The target is a DUF2316 family protein from Staphylococcus.

Target sequence: MLLTELQLQTTRHELHAHFEDATLSLEALATQLETSPKEARDILNMNMSHMNETLFYKRLQSLIELLNNNITQNGGTPKPYTYIHQIKMT

Starting binder sequence: SRRRRRLRALERLFRSKVEFDQDFYFLEVKKIANATEDDVDAAYEALAAYLRKLLRRFKKKVTPRLFRRLRRVMRRALRRFRRRLRRYLRAVA

The predicted pose of the binder on its target:
Amino acid sequence: MLLTELQLQTTRHELHAHFEDATLSLEALATQLETSPKEARDILNMNMSHMNETLFYKRLQSLIELLNNNITQNGGTPKPYTYIHQIKMT
Amino acid sequence: SRRRRRLRALERLFRSKVEFDQDFYFLEVKKIANATEDDVDAAYEALAAYLRKLLRRFKKKVTPRLFRRLRRVMRRALRRFRRRLRRYLRAVA
């Protein structure tokens, strides 16, 4: 799946806003994803340079789900992502 | 105590968010071709806005003493962030 540079940057800003609304530290998020804080930061920044694209988007979906669940559990309402629905999951 | 553990966890959460926000906006500037001091100022103001909003969310969750400490953390982070960006601009000039 291929996003344009503007679409990637928009998604990166949306991820930042959701992370700010969550009550998860980077370390706690990484633990729940069963990965390193460095990888969690890379995903939050839409940085695919160290991961193949298919694996990246699979992990991105997991990260989004964790953020949404945390925001909801804290009484908030997660905002929608603009381009994530364009990811084809096969 | 349970209260002390909660306050320490809140401080760690705040510091983690501050570190991520600094890196987030530092990456914004690194993506700009021929970044200038105006770009540094814009990134500084964006980070400051986010950190002030974050700090306000913590005001109700922490003691006044911890709140003042978090505010100092924020102010130091903003100063270091601006210095880091200026060093970056000089290195790429």

All structures and binding changes described here are computational predictions, not laboratory observations.

The first trial puts alanine in place of the binder's Asp21, in its first helix, and is predicted to weaken binding. Aspartate hydrogen-bonds to target His16, though it lies near the like charge of target Glu20. Alanine only grazes His16, and binder Ser16 loses its hydrogen bond to target Glu27. Binder Lys53 gains a salt bridge to Glu20, but this apparently does not make up for the losses, and Asp21 stays.

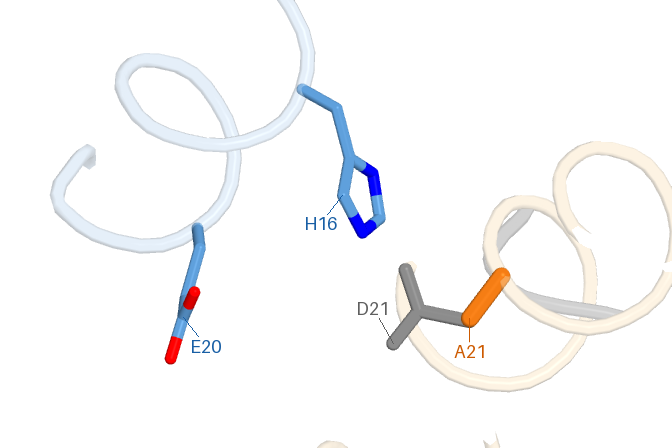
Alanine (orange) in place of Asp21 (gray), with target His16 and Glu20 in blue. Dashes in these pictures mark polar contacts in a single prediction; the discussion ignores those that don't recur across predictions.

Arginine in place of Lys53, in the binder's second helix, comes out far behind in the prediction. The lysine has no lasting contact with the target in the working design, yet the variant cannot be placed reliably. The charge is unchanged, and the contacts do not explain the result.

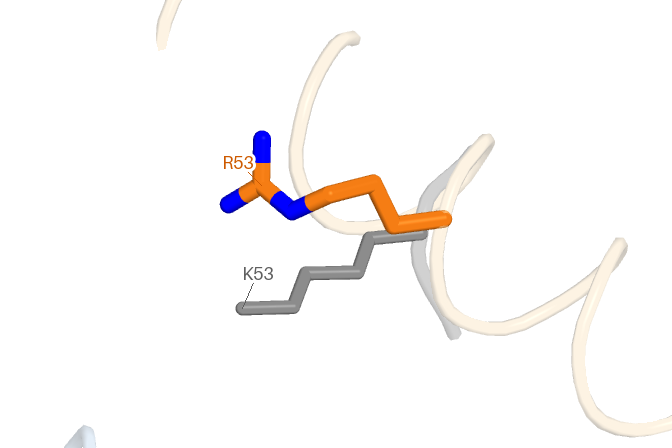
Arginine in place of Lys53, overlaid on the earlier pose, with no target residue near enough to draw.

Asparagine in place of the binder's Phe24 is predicted to be very harmful. The phenyl ring rests against target Arg12, His13 and His16, and with asparagine no dependable binding arrangement emerges. A small polar amide probably cannot replace the broad, flat surface that the ring offers these side chains.

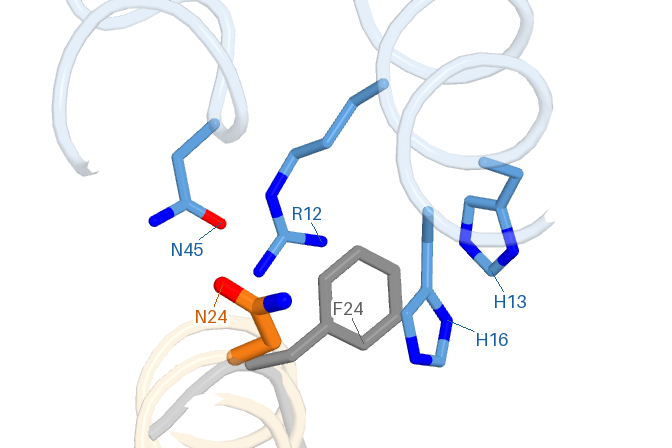
Asparagine in place of Phe24, overlaid on the earlier pose, with target Arg12, His13, His16 and Asn45.

With leucine in place of Phe20, the binder comes out behind in the prediction. Leucine meets the same target residues as the ring (His16, Phe19, Arg41, Leu44 and Asn45) and adds a backbone hydrogen bond to Asn45. However, the binder shifts: its Leu13 leaves target Leu24 and Ser25 for Phe19, and its Ser16 loses the bond to target Glu27. The cost may lie in this rearrangement.

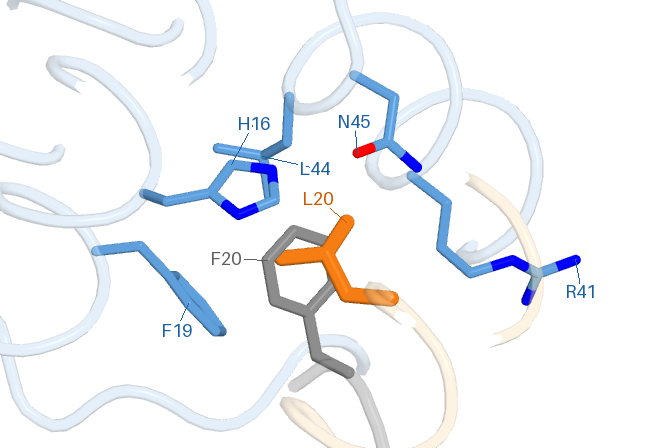
Leucine in place of Phe20, among target His16, Phe19, Arg41, Leu44 and Asn45.

Arginine in place of the binder's Lys31 is predicted to strengthen binding. Both side chains hydrogen-bond to target Gln9 and sit near the positive charge of target Arg12. Arginine also lies along target Glu5 and Gln9 and forms a salt bridge with Glu5. Its longer reach plausibly outweighs the loss of a hydrogen bond from binder Glu28 to Gln9. Arg31 enters the working design.

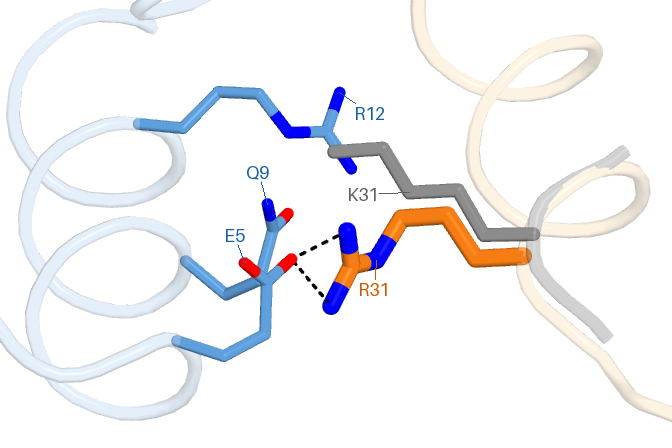
Arginine in place of Lys31, beside target Glu5, Gln9 and Arg12.

Histidine in place of Ser16, together with threonine in place of Arg31, leaves the binder far behind in the prediction. The small serine fits against target Ser25 and hydrogen-bonds to target Glu27 and the Leu26 backbone, whereas the variant has no trustworthy placement. Histidine may crowd that spot, and threonine may fall short of target Glu5, but the two effects cannot be separated.

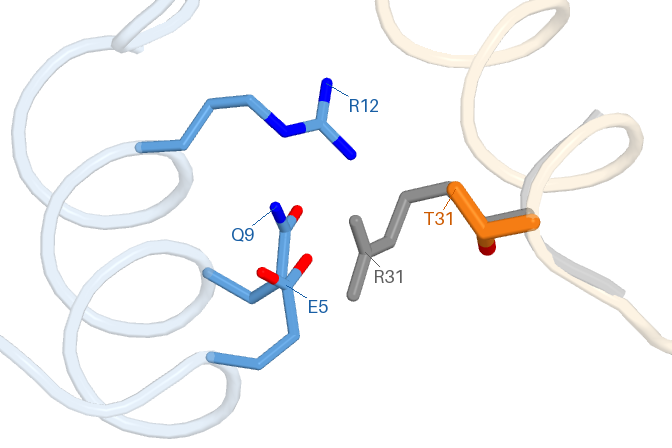
Threonine in place of Arg31, overlaid on the earlier pose, with target Glu5, Gln9 and Arg12.

Histidines in place of both Phe20 and Arg31 of the binder are predicted to weaken binding greatly. The model no longer settles on a complex. One mutation brings a more polar ring to target Phe19 and Leu44, and the other removes the firm positive charge facing target Glu5. Either or both could be responsible.

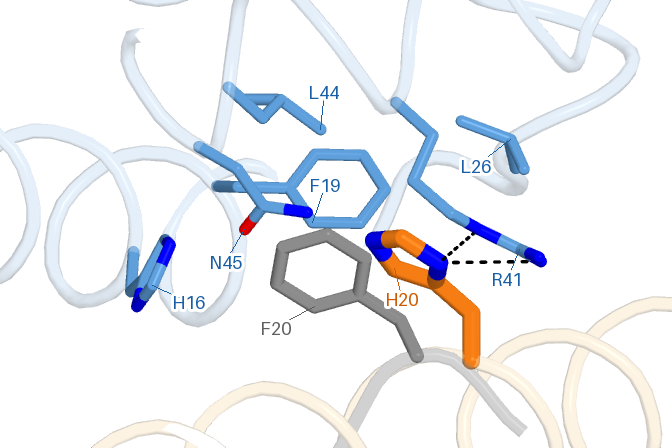
Histidine in place of Phe20, with target residues including His16, Phe19 and Leu44.

The next trial puts alanine in place of the binder's Lys17 and tryptophan in place of its Phe24, a pair predicted to be very harmful. Lysine touches target Phe19 and hydrogen-bonds to the target backbone at Phe19 and Ala22, bonds that a methyl group cannot make. Tryptophan remains aromatic but may be too bulky beside target His13 and His16. The variant's position is uncertain, and neither mutation can be singled out.

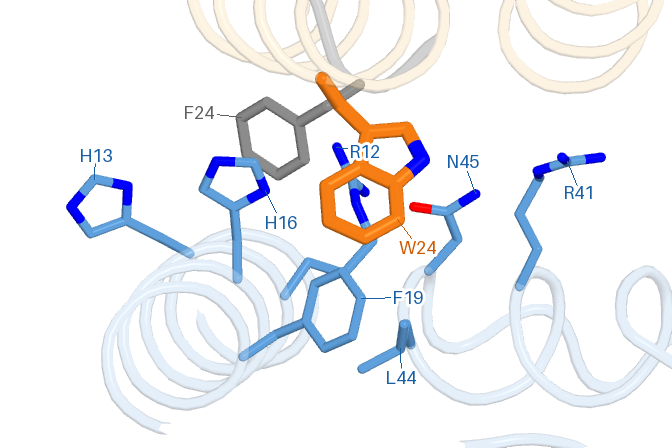
Tryptophan in place of Phe24, with target residues including Arg12, His13 and His16.

A binder with isoleucine in place of Lys17 and lysine in place of Arg31 comes out far behind in the prediction. It has no reliable fit to the target. Isoleucine cannot supply lysine's bonds to the target backbone, while the second mutation undoes the earlier gain at target Glu5, so both may contribute.

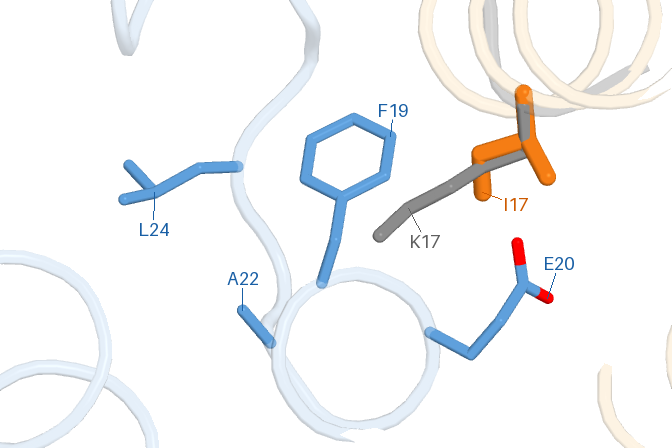
Isoleucine in place of Lys17, overlaid on the earlier pose, with target Phe19, Glu20, Ala22 and Leu24.

Valine in place of the binder's Phe20 is predicted to be harmless, with no clear gain. Valine keeps target Phe19 and Leu44, gives up His16, Arg41 and Asn45, and reaches Leu26. Binder Ser16 also meets Leu26, and binder Lys17 gains a bond to the backbone of target Glu20. An aromatic ring seems dispensable here, although the leucine trial suggests that shape matters as well as hydrophobicity. The working design keeps Phe20.

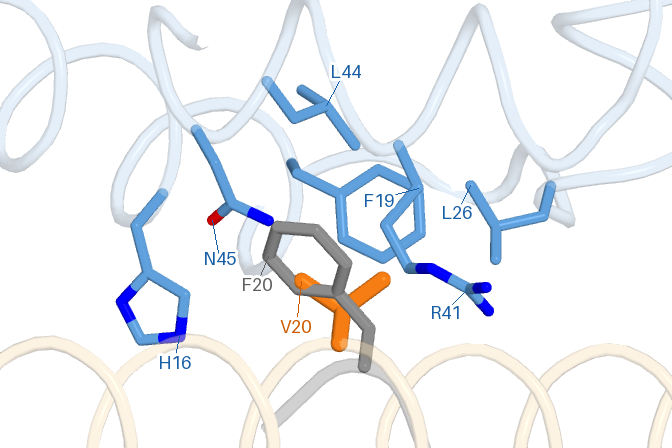
Valine in place of Phe20, with target residues including Phe19, Leu26 and Leu44.

Serine in place of the binder's Lys17 is predicted to weaken binding sharply. No convincing complex forms in the model, and this time the mutation stands alone. Serine can donate a hydrogen bond, but is probably too short to reach the backbone carbonyls of target Phe19 and Ala22, where a helix gives way to a loop. Such a helix end also tends to favor a positive charge.

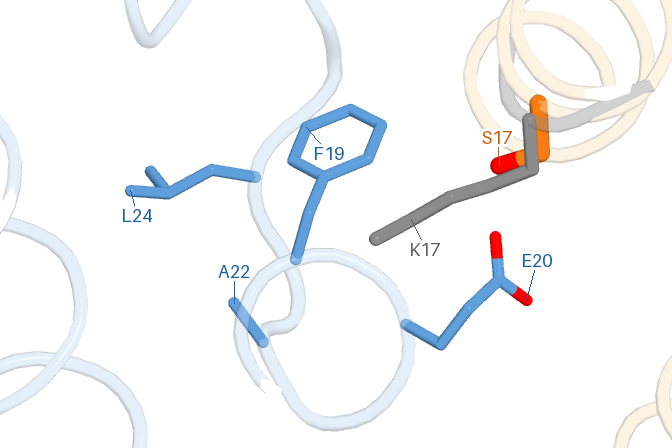
Serine in place of Lys17, overlaid on the earlier pose, with target Phe19, Glu20, Ala22 and Leu24.

Glutamate in place of the binder's Arg31 is predicted to be very harmful. Where arginine engages target Glu5 and Gln9, glutamate holds no lasting contact, even with the positive target Arg12 nearby. Repulsion from Glu5 is a likely contributor. The bond between binder Ser16 and target Glu27 also disappears.

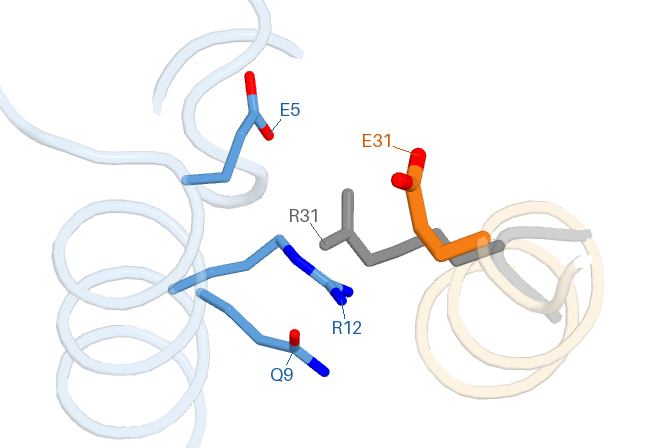
Glutamate in place of Arg31, with target Glu5, Gln9 and Arg12.

Asparagine in place of the binder's Asp21 comes out ahead in the prediction. The amide keeps the hydrogen bond to target His16 that alanine loses, while removing the negative charge beside target Glu20. Relieving the repulsion without giving up the bond probably explains the gain. Nearby contacts adjust too, with binder Lys17 bonding to the Glu20 backbone and binder Leu27 meeting target Arg12. Asn21 joins Arg31 in the working design.

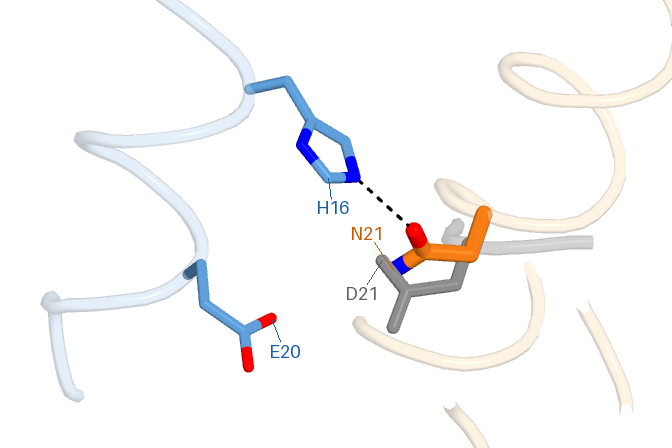
Asparagine in place of Asp21, beside target His16 and Glu20.

Valine in place of the binder's Phe20, now combined with lysine in place of its Arg57, is predicted to be helpful. Valine sits against target Phe19 and Leu26, leaving the ring's contacts with His16, Leu44 and Asn45 behind. Lysine drops arginine's salt bridge to target Glu20 and finds no stable partner. Meanwhile, binder Asn21 gains a hydrogen bond to Glu20 and binder Asp23 one to Asn45, though binder Arg31 loses its bond to target Gln9. Valine alone is neutral in the earlier Asp21 background, so the credit cannot be assigned to either mutation. Both are carried forward.

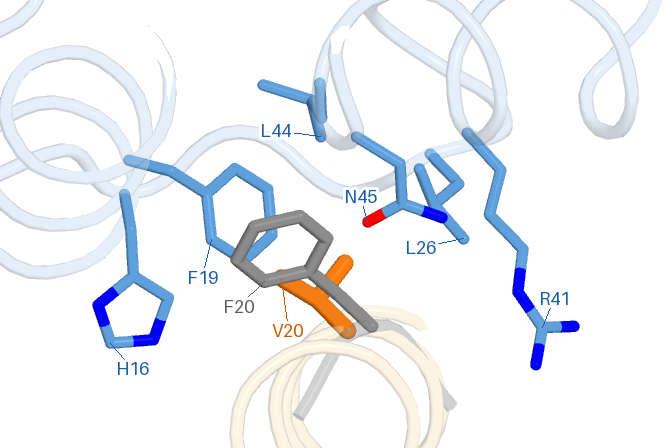
Valine in place of Phe20, with target residues including Phe19, Leu26 and Asn45.

Glutamine in place of Glu19 and histidine in place of Asn21 put the binder far behind in the prediction. Glutamate lies against target Leu26 and forms a salt bridge with target Arg41, whereas glutamine only brushes Arg41. Histidine touches target His16, Phe19 and Glu20 but lacks asparagine's hydrogen bonds, and binder Ser16 lets go of target Glu27. The lost polar pairings are a plausible cause, with each mutation's share unknown.

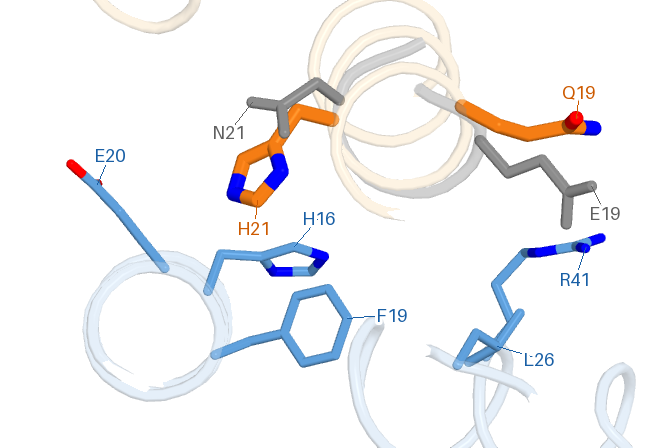
Histidine in place of Asn21 and glutamine in place of Glu19, with target His16, Phe19, Glu20, Leu26 and Arg41.

Alanine in place of the binder's Tyr50 is predicted to weaken binding. Tyrosine reaches from the second helix to lean on target Glu20 and hydrogen-bond to it, and alanine does neither. Binder Ser16 again loses its bond to target Glu27. Binder Arg31 recovers a salt bridge with target Glu5, but that seems too little to compensate, and Tyr50 stays.

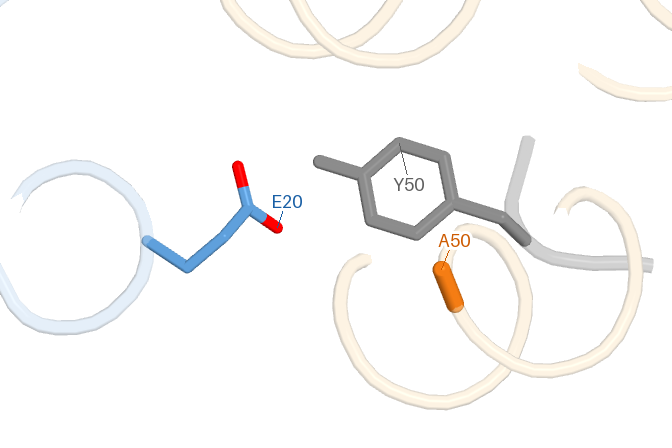
Alanine in place of Tyr50, with target Glu20.

Lysine in place of the binder's Arg31 comes out about level in the prediction. In this working design, arginine touches target Gln9 but has no salt bridge to target Glu5, which may be why its earlier advantage is gone. Lysine loses the Gln9 contact and remains near target Arg12. Arg31 is retained.

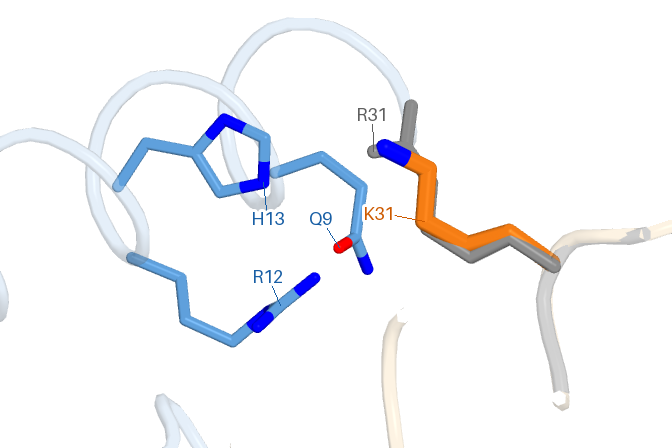
Lysine in place of Arg31, with target Gln9, Arg12 and His13.

The best design overall has valine in place of Phe20, asparagine in place of Asp21, arginine in place of Lys31 and lysine in place of Arg57. It comes out far ahead of the starting binder in the prediction, with a confidently modelled interface.

Final binder sequence: SRRRRRLRALERLFRSKVEVNQDFYFLEVKRIANATEDDVDAAYEALAAYLRKLLRKFKKKVTPRLFRRLRRVMRRALRRFRRRLRRYLRAVA

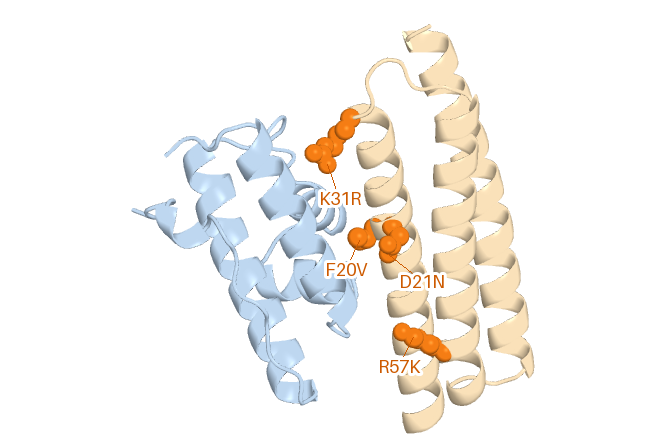
The final complex, with the target pale blue, the binder pale orange and the mutated side chains as orange spheres.

The predictions favor a binder whose first helix carries most of the interface. They call for a long, positive Lys17 reaching the target backbone around Ala22, and an aromatic Phe24 against target His13 and His16. Binder position 21 does best with a neutral amide bonding to target His16 and Glu20, supported by binder Tyr50. Position 20 accepts valine or phenylalanine against target Phe19, and position 31 prefers a positive charge, with arginine ahead when it reaches target Glu5. Less directly, the predictions support keeping binder Glu19 paired with target Arg41, and binder Ser16 bonded to target Glu27. They disfavor short polar side chains at binder positions 17 and 24, alanine at 21 or 50, leucine at 20, glutamate at 31 and, for reasons the contacts do not reveal, arginine at 53.